The target is the bacterial phosphonate C-P lyase system protein PhnH.

Target sequence: MAVPLMSPQEERNHVTFTALMRALSHPGREQRLPDTGLAAFVAIGDALVDLETSYYTPHDALAAALVRTGARFLSPLQARYQFYPQLHDQHLDHLRVAPTGDYVAPEDSATLVVGCVIGSGPAVELRGPGIRSAIEVRIDGLPAAFWSLRAGTLRYPLGWDVFLVAGDRVIGLPRTTRVEMIE

Starting minibinder sequence: RIDKKTKKDIFEVMKKLFKALDKSDDDDDYDEYDKALDKLMKKPTSRRERKLLFRMFLRNFYTAF

Backbone model:
Amino acid sequence: MAVPLMSPQEERNHVTFTALMRALSHPGREQRLPDTGLAAFVAIGDALVDLETSYYTPHDALAAALVRTGARFLSPLQARYQFYPQLHDQHLDHLRVAPTGDYVAPEDSATLVVGCVIGSGPAVELRGPGIRSAIEVRIDGLPAAFWSLRAGTLRYPLGWDVFLVAGDRVIGLPRTTRVEMIE
Amino acid sequence: RIDKKTKKDIFEVMKKLFKALDKSDDDDDYDEYDKALDKLMKKPTSRRERKLLFRMFLRNFYTAF
């Protein structure tokens, strides 16, 4: 059987995409990305967005890098993929207005890709689909109000989903994951 | 464009994955889930197919749990 060959870029997109799917399937479990730092954000954009969708980022270099996807650059109110290599307090207003889907199509919502620090800082306990019982992770580098904002935004099945990225590591935080601050 | 047969195959595999995940409470069942996911990840060969899989995954993930 002849397997269709992918271009080098499609192969890279596939590896990145697989890590993201695993991250959503096992929320809280770290997955390894083939790229690190800002390049990881570019690679995630390359894997997820194209001319049929839209993106937003306040990071100028990243915005420029993602033009090649053909996706529309739109405001936080409309963009379906939003990238925040650093999430600052002022960006919380963006998250408040980000698309959350509707009951017919809950997946017509924002996917947020947010930079953070994994392994230090405040501890959170995660529960929900894809988690056997509970998993504890330490996440730093987020605005203090991030977790309460997320909790207030989610109205199951409506909400948005998050990929937390630190260097070359990613954790998935789909809207189905219940989060409790531990300390 | 994703043809009708390919959409149906992705959907059936996704349903199998979510059904297995919903029933699992030990490491062996999670290993079966991972194997099914790996197999599913080998099916798409284009960005369009990956995007369809992503949207179908999210939709089923939200409506099955």

All structures and mutation effects described here are inferred from computational predictions rather than measured.

## Variant 1: F65N

Grafting F65N onto the starting design leaves its predicted grip on the target about the same. The binder's last residue, F65, rests against target P129, whereas asparagine only grazes P129 and Y156. Aromatic rings often sit well on proline, but this contact at the chain's end appears dispensable. The starting design remains the current lead.

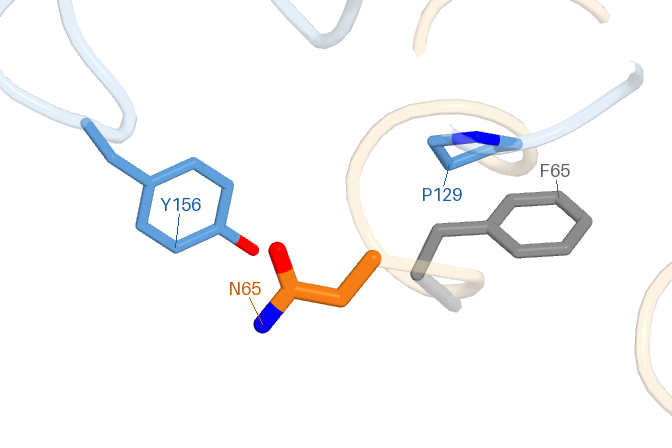
Binder mutation F65N beside target P129 and Y156, with the old side chain in gray, the new one in orange and target residues in blue. Here and below, any dashes link polar atoms that lie close in one sampled model; only those that persist from model to model count as bonds in the text.

## Variant 2: M41L

After M41L, the binder is predicted to bind tighter. In binder helix 2, methionine lies against target F17, T18 and M21. Leucine trades F17 for R22 and keeps the backbone hydrogen bond to target H14, while nearby binder L37 gains contact with target S25. Leucine is similarly hydrophobic but less flexible, so it may settle onto this target helix at less cost. This variant becomes the current lead.

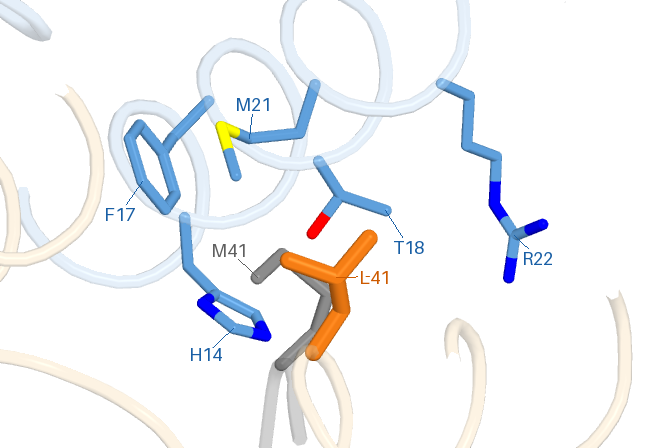
Binder mutation M41L with target H14, F17, T18, M21 and R22.

## Variant 3: L41Q

Carrying L41Q, the design is predicted to be a far weaker binder than the current lead. Glutamine keeps the backbone hydrogen bond to target H14 and still touches T18, but loses M21 and R22. Its polar amide is probably a poor substitute for leucine against a methionine and the hydrocarbon stem of an arginine. The binder keeps L41.

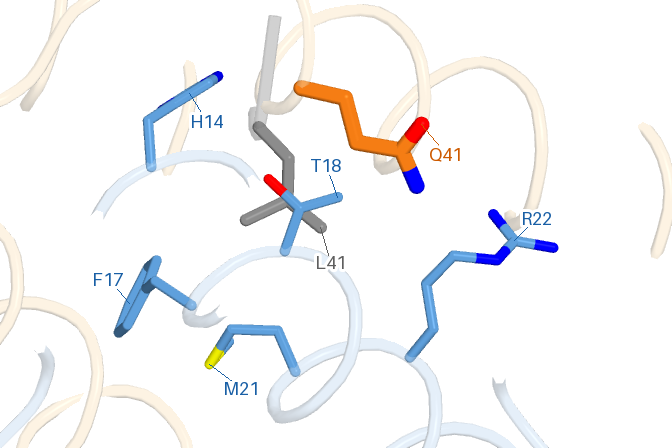
Binder mutation L41Q with target H14, F17, T18, M21 and R22.

## Variant 4: F54Q

With F54Q, predicted binding deteriorates relative to the current lead. From binder helix 3, F54 reaches into a hydrophobic pocket formed by target F17, M21, L24, L48 and F163. Glutamine instead hydrogen-bonds to target Y81 and T111. Because polar groups must give up bonds to water, these new bonds probably cannot repay the loss of a buried ring. The binder keeps F54.

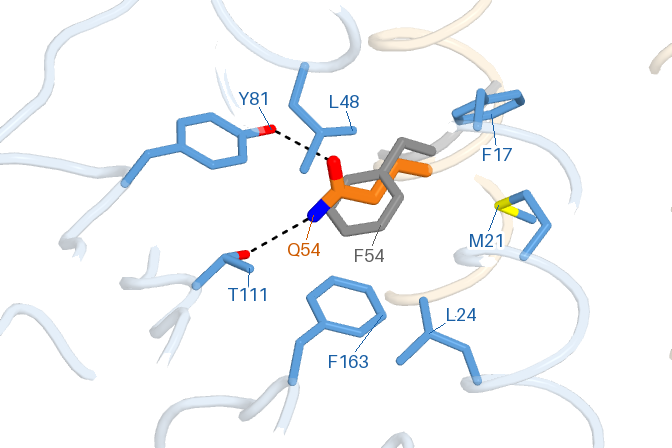
Binder mutation F54Q among target F17, M21, L24, L48, Y81, T111 and F163.

## Variant 5: F57Y

Against the current lead, the F57Y variant roughly ties on predicted affinity. Either ring at this helix 3 position lies against target M21, and tyrosine adds a hydrogen bond to target S25. Elsewhere, binder D25 loses its backbone hydrogen bond to target R132, so gains and losses may cancel. The current lead is unchanged.

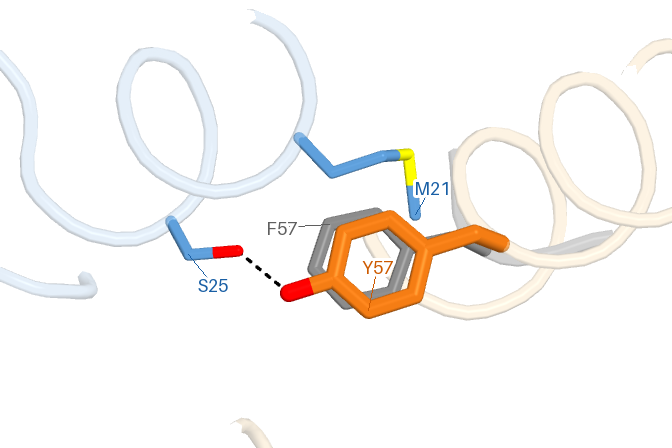
Binder mutation F57Y beside target M21 and S25.

## Variant 6: R50K

R50K is worth a look, because it hardly moves predicted binding. In binder helix 3, R50 touches target F17 and hydrogen-bonds to the backbone of target A47. Lysine gives up that bond and lies along target H14 and F17. Either long, positively charged side chain seems adequate here, and the binder keeps R50.

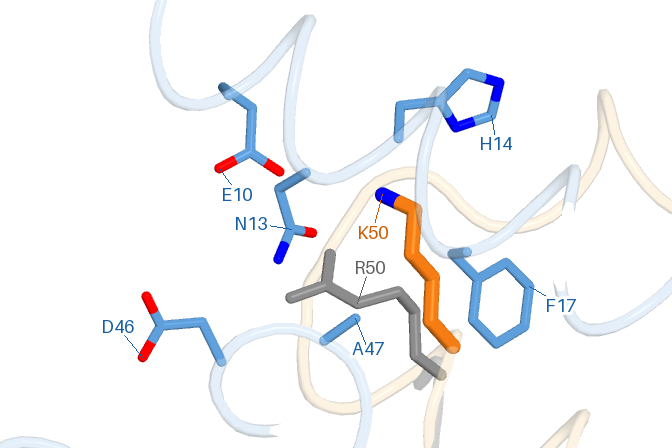
Binder mutation R50K with target E10, N13, H14, F17, D46 and A47.

## Variant 7: L21N

Grafting L21N onto the current lead improves its predicted grip on the target. L21, in binder helix 1, leans on target P129, while asparagine only brushes the target loop at G128, P129 and G130. The contacts do not explain the gain, though a smaller polar residue might be easier to accommodate beside exposed loop backbone. The current lead now carries L21N and M41L.

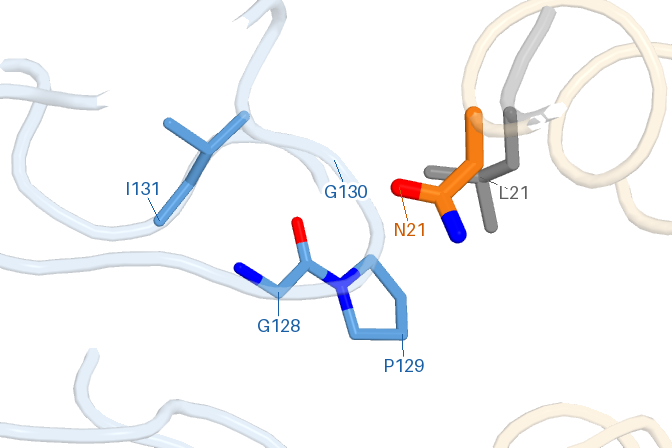
Binder mutation L21N near target G128, P129, G130 and I131.

## Variant 8: Y33K

After Y33K, the binder is expected to bind far more loosely. Y33, in binder helix 2, covers target S25 and H26 and hydrogen-bonds to the S25 backbone. Lysine finds no lasting contact with the target, and binder L37 also loses touch with S25. A flexible, charged chain apparently cannot replace tyrosine's flat ring and well-placed hydroxyl. The binder keeps Y33.

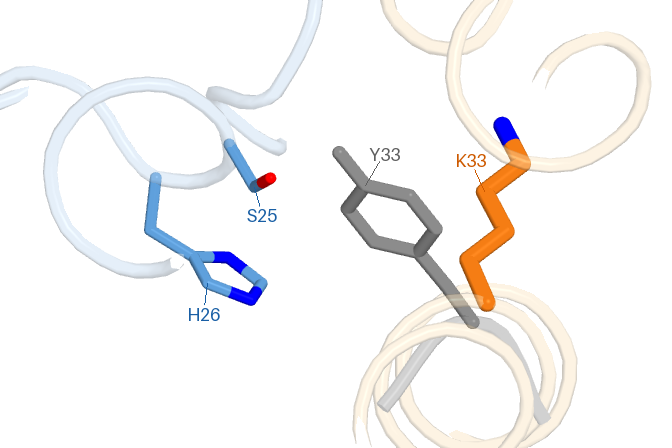
Binder mutation Y33K beside target S25 and H26.

## Variant 9: R55K

Carrying R55K, the design is predicted to bind much like the current lead. R55, in binder helix 3, forms salt bridges with target E107 and D108. Lysine stays against E107 but hydrogen-bonds to its backbone instead. Those particular salt bridges therefore seem unnecessary, at least while a positive charge remains near this acidic loop. The binder keeps R55.

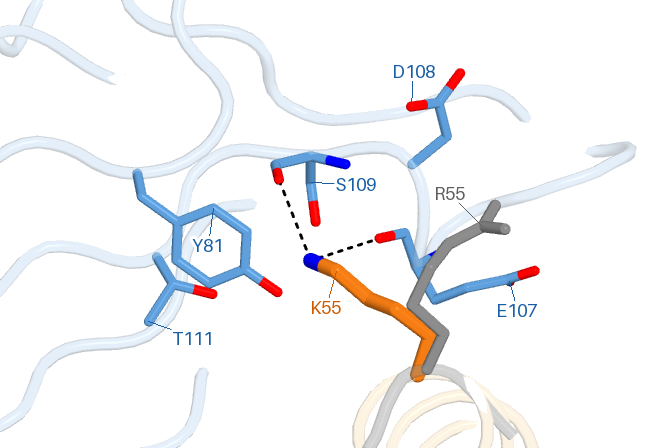
Binder mutation R55K with target Y81, E107, D108, S109 and T111.

## Variant 10: R55E, L58M and F65Y

With R55E, L58M and F65Y together, predicted binding deteriorates relative to the current lead. In binder helix 3, E55 loses the salt bridges to target E107 and D108, while M58 sits closer to target L24 and D161 than leucine does. The binder's terminal Y65 spreads across target P129, Y156 and T176.

Placing a negative charge near an acidic loop plausibly outweighs the added contact, but no mutation is tested alone, so the cause stays uncertain. None is carried forward.

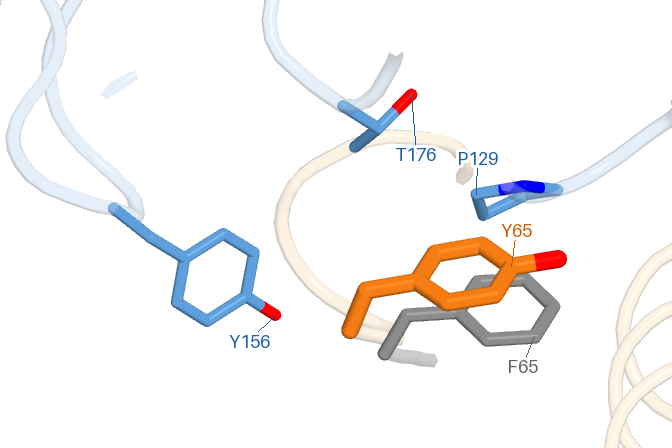
Binder mutation F65Y with target P129, Y156 and T176.

## Variant 11: K51R, F57Y and F61L

Against the current lead, the variant combining K51R, F57Y and F61L wins on predicted affinity. All three lie in binder helix 3. Where K51 only touches target D50, arginine reaches D50, E52 and T53 and forms salt bridges with both acids. Binder Y57 again hydrogen-bonds to target S25, and L61 keeps target T176 while giving up P129 and P174.

Arginine's broad charged group suits neighboring carboxylates, making K51R an attractive explanation, especially as F57Y alone is about neutral in an earlier lead. Still, the gain can only be assigned to the combination, and all three join the current lead.

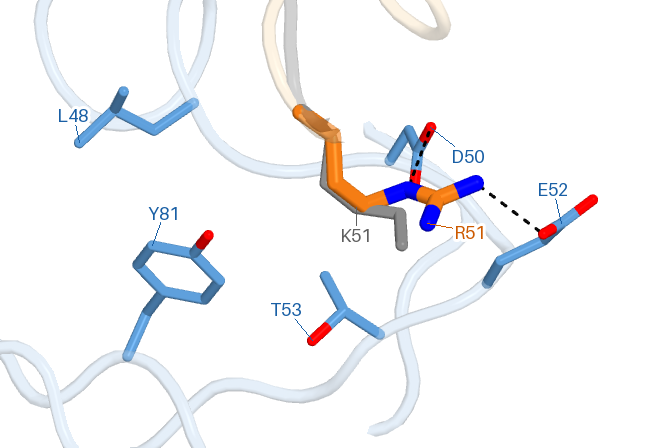
Binder mutation K51R with target L48, D50, E52, T53 and Y81.

## Variant 12: P44A

P44A deserves a look, because it impairs predicted binding. P44 sits in the loop between binder helices 2 and 3 and touches target M6. Alanine meets target F17 instead, and binder L41 loses its backbone hydrogen bond to target H14. Proline restricts the backbone, so it may hold this loop in a shape that positions its neighbors. The binder keeps P44.

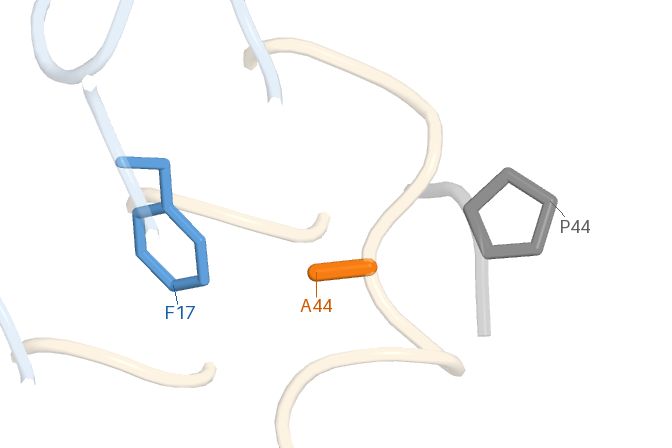
Binder mutation P44A near target F17, with the old binder overlaid on the new pose.

## Variant 13: L53A, R55L and R59P

Grafting L53A, R55L and R59P onto the current lead greatly loosens its predicted grip. In binder helix 3, A53 scarcely reaches target F17, on which leucine rests. L55 loses arginine's hydrogen bonds to the backbone of target E107 and S109. P59 still touches target E107, but lacks the salt bridge to it and the hydrogen bond to the V104 backbone.

Proline may also distort the helix, since it has no backbone NH to donate. Each mutation could contribute to the loss, and none is kept.

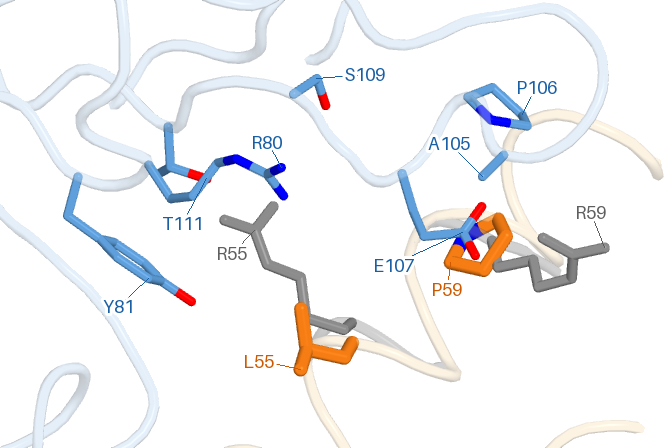
Binder mutations R55L and R59P with target R80, Y81, A105, P106, E107, S109 and T111.

## Variant 14: D25Q

After D25Q, the binder is expected to bind about as before. D25, in the loop between binder helices 1 and 2, only skims target R132 in the current lead. Q25 hydrogen-bonds to R132 through its backbone, while binder R50 loses its contacts with target A47. The side chain here seems to matter little, and the binder keeps D25.

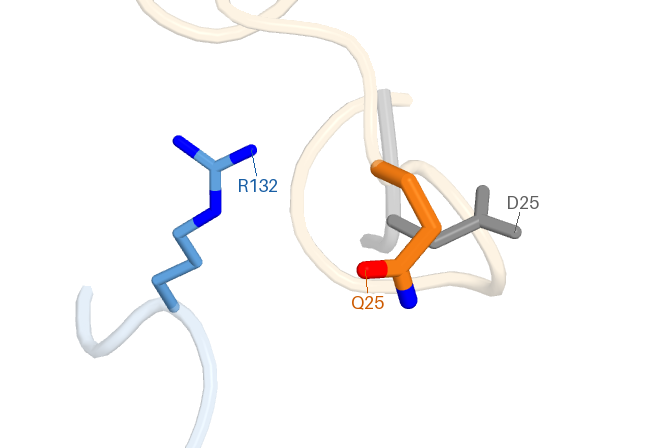
Binder mutation D25Q beside target R132.

## Variant 15: L41K

Carrying L41K, the design is predicted to be a far weaker binder than the current lead. Lysine keeps the backbone hydrogen bond to target H14 and lies against that residue, but leaves target T18, M21 and R22. As with glutamine, the backbone bond survives while side-chain contacts are lost, which suggests that this site depends on a hydrophobic side chain. The binder keeps L41.

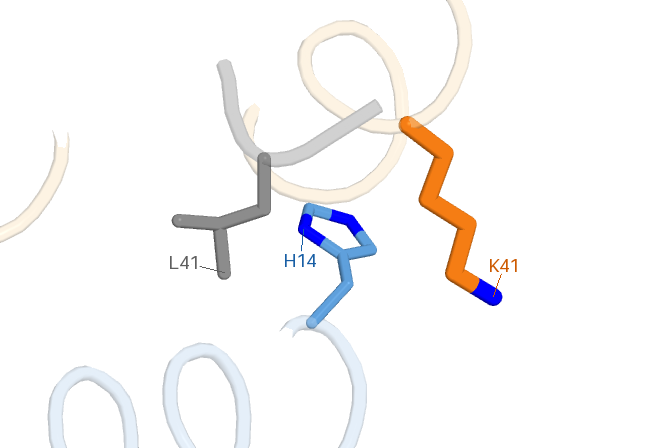
Binder mutation L41K beside target H14, with the old binder overlaid on the new pose.

## What the predictions favor

The best design overall carries L21N, M41L, K51R, F57Y and F61L. Its interface is modelled with confidence, and its predicted binding is far better than that of the starting design.

Final sequence: RIDKKTKKDIFEVMKKLFKANDKSDDDDDYDEYDKALDKLLKKPTSRRERRLLFRMYLRNLYTAF

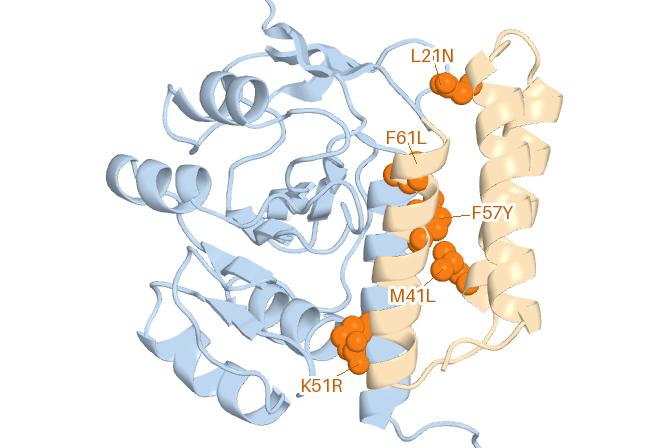
The whole final complex, with the target in pale blue, the binder in pale orange and side chains that differ from the start as orange spheres.

The predictions favor a binder anchored by hydrophobic and aromatic residues on helices 2 and 3. Single mutations give the clearest support to tyrosine at binder position 33 against target S25 and H26, leucine at 41 against target T18, M21 and R22, and phenylalanine at 54 in the pocket lined by target F17, L24, L48 and F163. They also favor proline over alanine at binder position 44, and asparagine over leucine at 21.

Around these anchors, the target's acidic loops appear to suit positive charge: binder R51 faces target D50 and E52, while binder R55 and R59 face the loop around target E107. This evidence is less direct, coming mainly from combined mutations. The binder tolerates lysine at 50 or 55, either phenylalanine or tyrosine at 57, glutamine at 25 and asparagine at 65.

The predictions argue against polar or charged residues at binder position 41, lysine at 33 and glutamine at 54, even when new hydrogen bonds appear. More tentatively, they discourage shrinking binder L53, removing the positive charge at 55 or placing proline within helix 3.